The starting design was a nanobody set against a mostly helical surface of a GntR family DNA-binding transcriptional regulator from Alphaproteobacteria. All structures and outcomes here came from computational prediction, and no binding was measured.

Target: MAGDAIADLFVDRILEGLNAPGSRLTEREIASVAGCTHARAREALHHLEKAGAVRMFRHRGAVVLSAEDAPPQEIEAVWARLLSLLETLAGERLSASNSDLDARARFAAETAQLDRLGALAGDLKLTVLLKRLALHRAIVSVSA

Starting nanobody: EVQLVESGGGLVQAGGSLRLSCVASGITSRSRVLAWYRQPPGNERDWVATIFRRHILYADSVKGRFTVSRDNAKNTLYLQMNSLEPEDTATYYCWDPDPEIWGQGTLVTVSS

This is the structural model for those sequences.
Amino acid sequence: MAGDAIADLFVDRILEGLNAPGSRLTEREIASVAGCTHARAREALHHLEKAGAVRMFRHRGAVVLSAEDAPPQEIEAVWARLLSLLETLAGERLSASNSDLDARARFAAETAQLDRLGALAGDLKLTVLLKRLALHRAIVSVSA
Amino acid sequence: EVQLVESGGGLVQAGGSLRLSCVASGITSRSRVLAWYRQPPGNERDWVATIFRRHILYADSVKGRFTVSRDNAKNTLYLQMNSLEPEDTATYYCWDPDPEIWGQGTLVTVSS
Repeated sequence: MAGDAIADLFVDRILEGLNAPGSRLTEREIASVAGCTHARAREALHHLEKAGAVRMFRHRGAVVLSAEDAPPQEIEAVWARLLSLLETLAGERLSASNSDLDARARFAAETAQLDRLGALAGDLKLTVLLKRLALHRAIVSVSA
Repeated sequence: EVQLVESGGGLVQAGGSLRLSCVASGITSRSRVLAWYRQPPGNERDWVATIFRRHILYADSVKGRFTVSRDNAKNTLYLQMNSLEPEDTATYYCWDPDPEIWGQGTLVTVSS
């Protein structure tokens, strides 16, 4: 059972509000949910950090990103600039998401479009940066 | 307010099959994590499988023999156990981590 698969499970938990923005996420919780060793749980935490879902917090834990980590206005400003660059390189624009979608569905729709634009643009690094921002934006949008 | 009730346990010969059910009642969401654990006689609880949305995880000891599935309309989690071995003898529990709730357990006995 790979740490990235466990991390994907927890991305979905965070986007469903089961691990709230700003809350602690521990190796113990991951190990219990995924039935894995603490070493595998730590690997999953590092994958979550790389994906932009958490920041590492002292020993053996992380905190789910929240508005306190970056004001939404700052995230949106960086998002807009990087997205404009990718769109220019791709020759195509990202379609606006349906406002009725929840955070999980919006993230999935945006990610699919970003992958398509990235392929058109031939720019994998910019695509990765935008996907990390998309996840952070999605997490901050989760209501309590 | 959430309750988990397991059923389907019993006595079965080695090589046989059983299907366990876990019915969740109360305020639940189809996006909730649900898991199967088992406790062999005189031993600690061991993780068996976890299901959440599209994610399904199995313990190595049961992979290929056990299958987890979910009927969201009935709020029911299933564990199909095939090719049962005496080592599978245990009380099987359904578990919800949010909030942490255990079912009462259902006993599975596999005779040789």

Residues are numbered sequentially along each chain, without an antibody scheme. The binder's CDR2 loop lay across the target helix bearing D8, L9, D12, R13 and E16. Binder Y37, W47, T50, L57, W95 and P97 gathered around a second target stretch, S32 to G35, while D98 in CDR3 formed a salt bridge with target R13.

## Variant 1: position 32

R to Y at position 32, in CDR1, was predicted to be beneficial. The arginine had no steady partner, whereas the tyrosine rested on target L18, a nonpolar contact that may explain the gain. Binder F52 also reached target E16, although binder V33 and D98 lost touch with target R13. This became the running best.

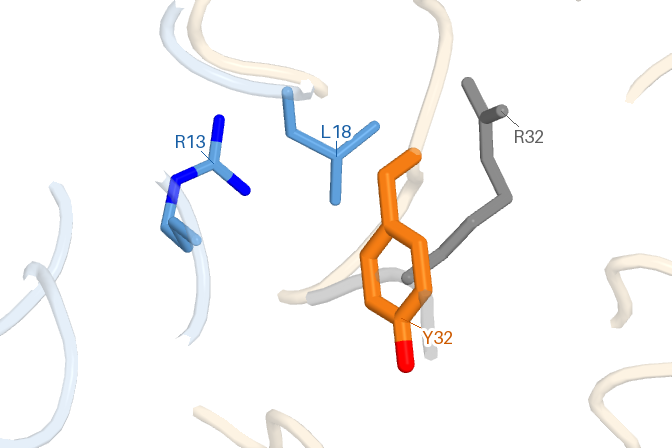
R to Y at position 32 with target R13 and L18, showing the old side chain in gray, the new in orange and the target residues in blue. The close-ups each come from a single predicted structure, whose polar contacts are dashed; only those that persist from model to model count as bonds in the text.

## Variant 2: position 53

R to L at position 53, in CDR2, sharply reduced predicted binding. The arginine had lain against target E16 and formed a salt bridge, which leucine cannot make. That loss may have mattered here, but the variant could not be placed reliably, and the edit was dropped.

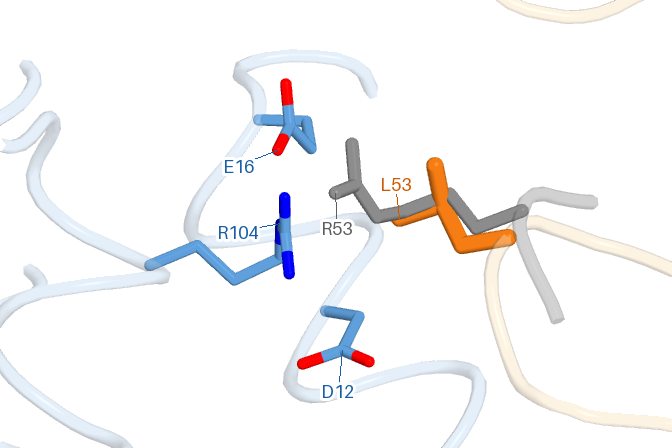
R to L at position 53, with target D12, E16 and R104.

## Variant 3: positions 57 and 97

L to F at position 57 and P to G at position 97 were together predicted to destabilize the complex greatly. Binder L57 had touched target M1 and A34, and P97 had touched target V33. Extra bulk in CDR2 or a looser CDR3 could have been responsible, but no dependable pose emerged. Neither edit was kept.

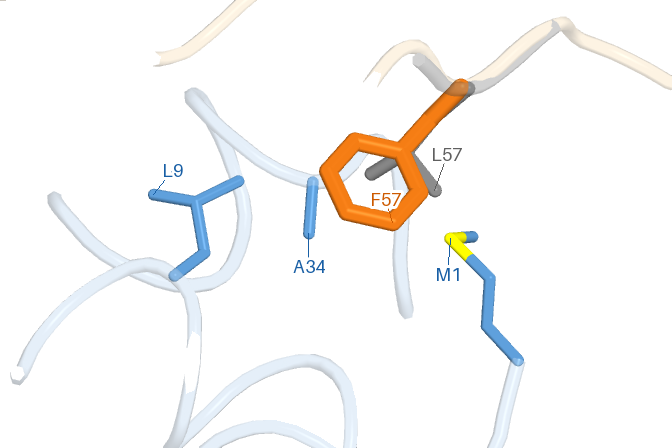
L to F at position 57, overlaid on the earlier pose, with target M1, L9 and A34.

## Variant 4: position 52

With F to Y at position 52, the nanobody was expected to be a much weaker binder. The CDR2 phenylalanine had nestled among target L9, D12, R13, E16 and L18. The new arrangement was uncertain, but such an enclosed site may lack room or a partner for a hydroxyl. F52 stayed.

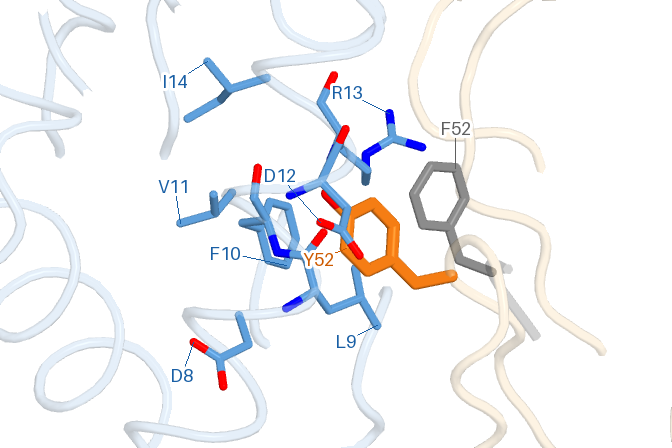
F to Y at position 52, overlaid on the earlier pose, with target D8 through I14.

## Variant 5: positions 34, 53, 57 and 97

L to M at position 34, R to T at position 53, L to R at position 57 and P to K at position 97 were jointly predicted to be strongly deleterious. Binder L34, in CDR1, had only grazed target R13 and V33. The other edits removed the salt bridge to target E16 and put charges where nonpolar side chains had met target M1, A34 and V33. With no trustworthy pose, the cause remained open, and all four were discarded.

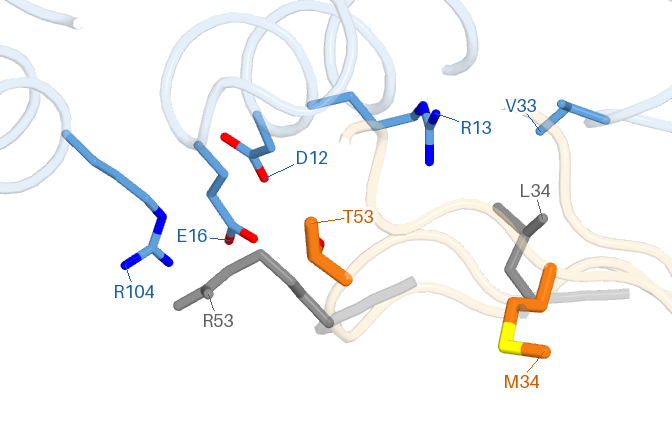
R to T at position 53 and L to M at position 34, overlaid on the earlier pose, with target D12, R13, E16, V33 and R104.

## Variant 6: position 53

R to Y at position 53 was predicted to destabilize the complex severely. Tyrosine could not replace the charge pairing with target E16, and its rigid ring may have fitted poorly, although its contacts could not be established. The running best was still variant 1.

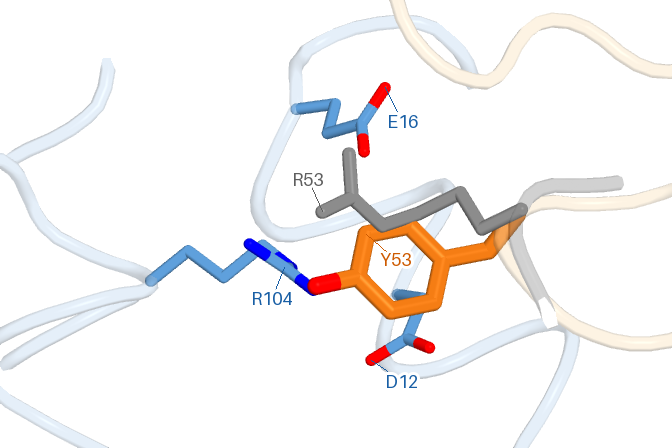
R to Y at position 53, overlaid on the earlier pose, with target D12, E16 and R104.

## Variant 7: positions 31, 32, 33 and 54

S to N at position 31, Y to S at position 32, V to T at position 33 and R to S at position 54 together improved predicted binding. Two previously unengaged CDR1 positions found partners: N31 leaned on target E16, and T33 hydrogen-bonded to target R13. Threonine resembles valine in size but adds a hydroxyl, which plausibly suited the arginine. Binder S32 gave up the contact with target L18, and position 54 had no lasting contact before or after.

Elsewhere, binder D98 regained its salt bridge to target R13, while H55 and L57 added packing against target D12 and L9, respectively. No single edit could be credited, and all four passed into the running best.

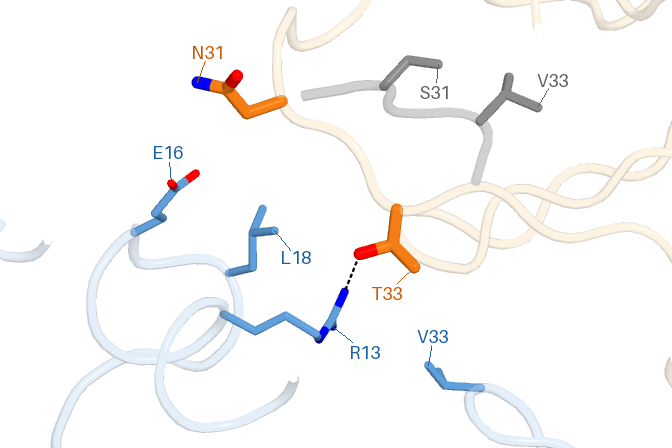
V to T at position 33 and S to N at position 31, with the old binder overlaid on the new pose beside target R13, E16, L18 and V33.

## Variant 8: position 98

D to A at position 98, in CDR3, was predicted to be deleterious. The aspartate had paired with target R13 while sitting near the like-charged E29, and alanine made no stable contact. The salt bridge apparently outweighed any repulsion, and D98 was retained.

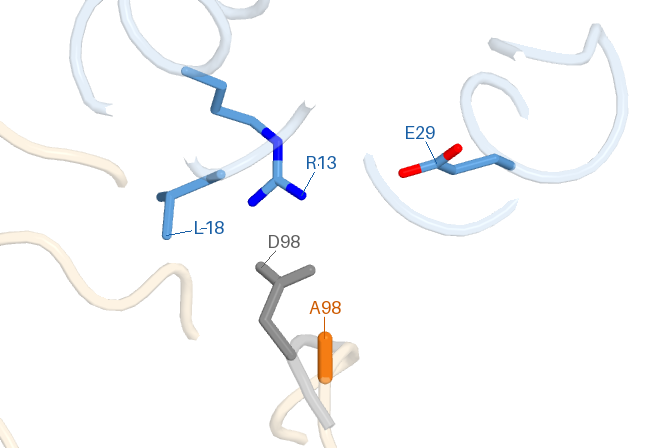
D to A at position 98, with target R13, L18 and E29.

## Variant 9: position 55

After H to K at position 55, in CDR2, predicted binding was greatly reduced. Both side chains lay against target D8, L9 and D12, and lysine turned a hydrogen bond to D12 into a salt bridge. These contacts did not explain the loss. H55 remained.

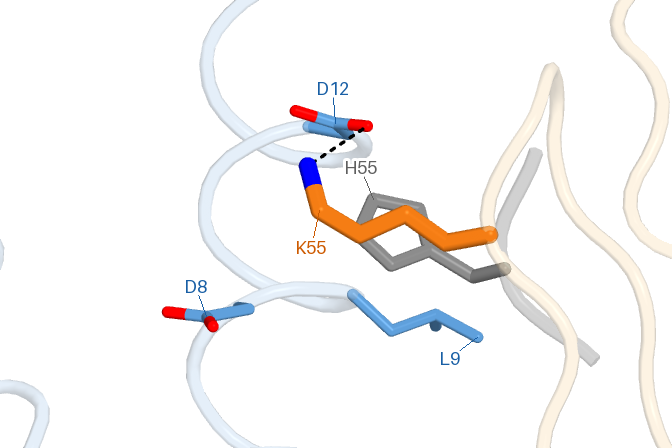
H to K at position 55, with target D8, L9 and D12.

## Variant 10: position 53

R to Y at position 53, now made on variant 7, was again expected to give a far weaker binder. The arginine had paired with target E16 and touched target R104 despite their shared charge. Tyrosine yielded no reliable pose, consistent with a poor fit for the ring, and was not kept.

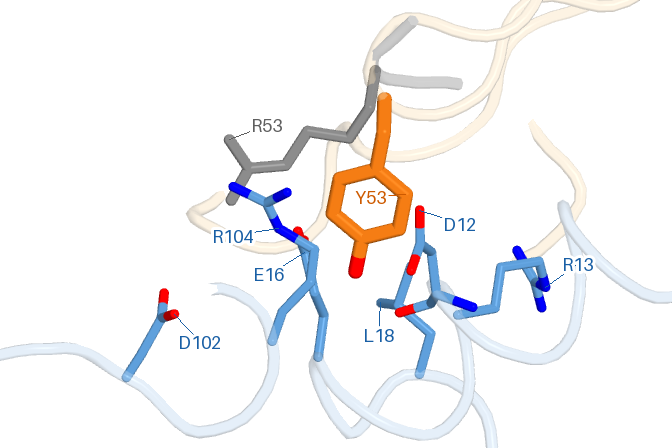
R to Y at position 53, overlaid on the earlier pose, with target residues including D12, E16 and R104.

## Variant 11: position 33

T to M at position 33 was predicted to be highly deleterious. Methionine reached target L9, R13 and V33 but lost the hydrogen bond to R13. Binder T50 and P97 also lost packing against target V33, as did F52 against target E16, suggesting that the longer side chain disturbed the surrounding fit. T33 stayed.

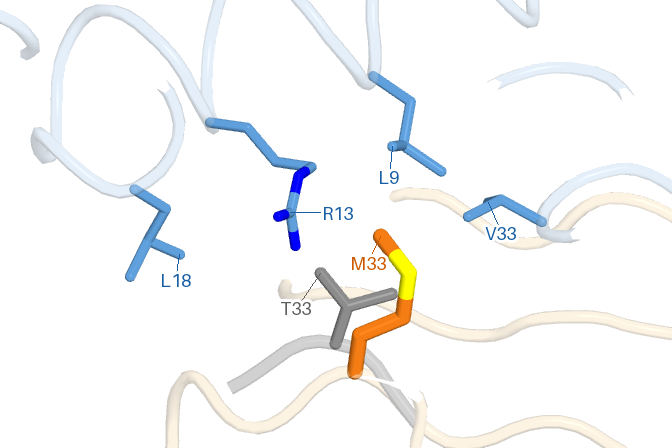
T to M at position 33, with target L9, R13, L18 and V33.

## Variant 12: position 33

T to W at position 33 reduced predicted binding steeply and was rejected. The complex could not be modelled with confidence, but tryptophan was probably too large for the space where threonine had bonded to target R13.

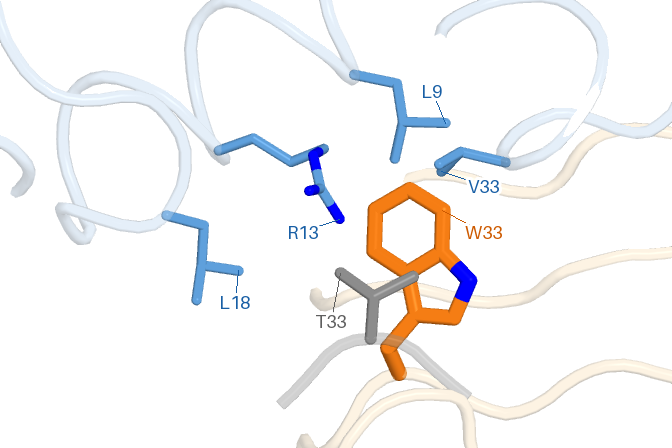
T to W at position 33, with target L9, R13, L18 and V33.

## Variant 13: positions 31 and 53

N to T at position 31 and R to L at position 53 were together predicted to stabilize the complex, giving a new running best. T31 preserved the contact with target E16. L53 gave up the salt bridge but fitted against target D12, E16 and R104, perhaps relieving repulsion from R104.

The same leucine had fared badly in variant 2. Its effect therefore seemed to depend on T31, on the edits inherited from variant 7, or on both.

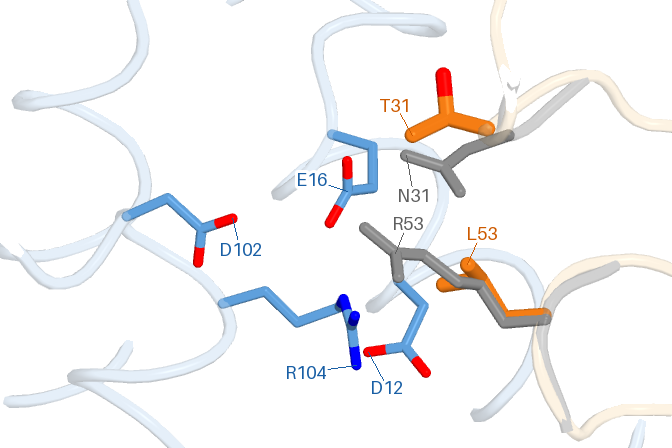
R to L at position 53 and N to T at position 31, with target D12, E16, D102 and R104.

## Variant 14: positions 33 and 50

Combining T to F at position 33 with T to S at position 50 was expected to make a much weaker binder. Binder T50, in CDR2, had touched target V33 and hydrogen-bonded to its backbone. Serine keeps the hydroxyl but lacks the methyl, while phenylalanine at 33 brings bulk and no hydroxyl for target R13. Either could have hurt, and the pose was unresolved. Both were dropped.

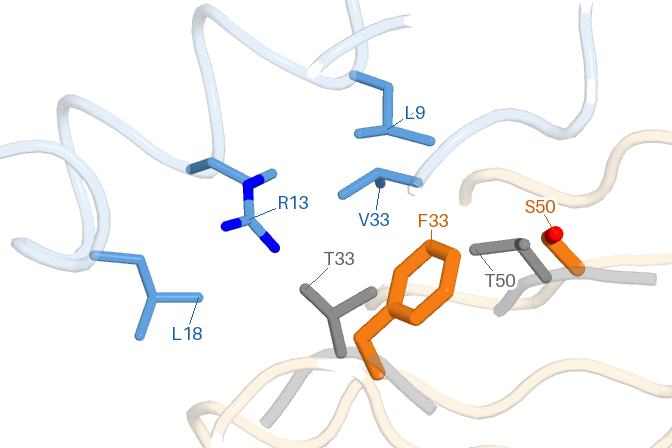
T to F at position 33 and T to S at position 50, with target L9, R13, L18 and V33.

## Variant 15: positions 50 and 57

T to V at position 50 and L to I at position 57 left predicted binding far lower. Valine lacks a hydroxyl for the backbone of target V33, and isoleucine branches differently from the leucine that had met target M1, L9 and A34. These remained possible causes in the absence of a credible pose, and neither edit was carried forward.

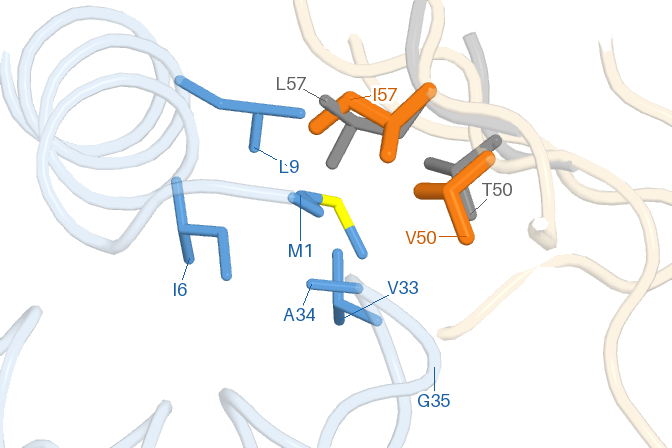
L to I at position 57 and T to V at position 50, overlaid on the earlier pose, with target residues including M1, L9, V33 and A34.

## Variant 16: position 53

L to Y at position 53 was predicted to destabilize the complex greatly, leaving its geometry uncertain. This time there was no salt bridge to lose, which suggested that the ring itself was ill suited to leucine's place among target D12, E16 and R104. L53 was retained.

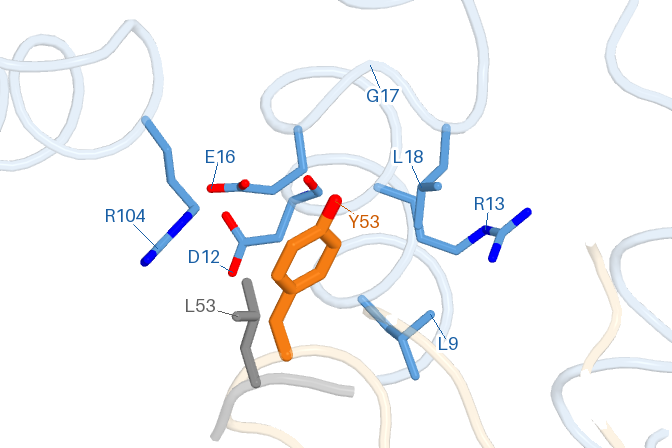
L to Y at position 53, overlaid on the earlier pose, with target residues including D12, E16 and R104.

## What the predictions favored

The best design overall was variant 13, expected to be a far stronger binder than the start, with a confidently predicted interface. It differed from the start in carrying T31, S32, T33, L53 and S54.

Final nanobody: EVQLVESGGGLVQAGGSLRLSCVASGITSRTSTLAWYRQPPGNERDWVATIFLSHILYADSVKGRFTVSRDNAKNTLYLQMNSLEPEDTATYYCWDPDPEIWGQGTLVTVSS

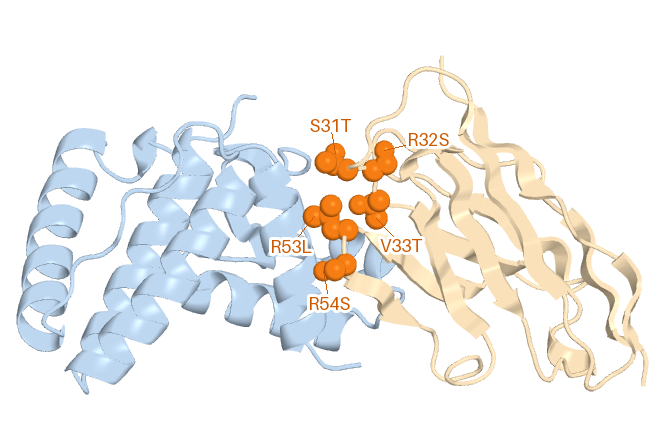
The whole final complex, with the target in pale blue, the binder in pale orange and side chains that differ from the start as orange spheres.

Along the target helix from D8 to E16, the predictions favored a phenyl ring at binder position 52, histidine at 55 beside target D12, and both a small hydroxyl-bearing side chain at 33 and an acid at 98 to engage target R13. Nonpolar L53 was favored only in the later design with T31 beside target E16.

Around target S32 to G35, the favored design kept T50 for a backbone hydrogen bond and L57 and P97 for nonpolar packing, although these were only edited in combinations. Binder Y37, W47 and W95 also carried this patch but were never varied.

The predictions argued against bulky residues at binder position 33, tyrosine at 52 or 53, lysine at 55 and loss of the acid at 98. Close fit appeared to matter more than simply adding contacts or opposite charges.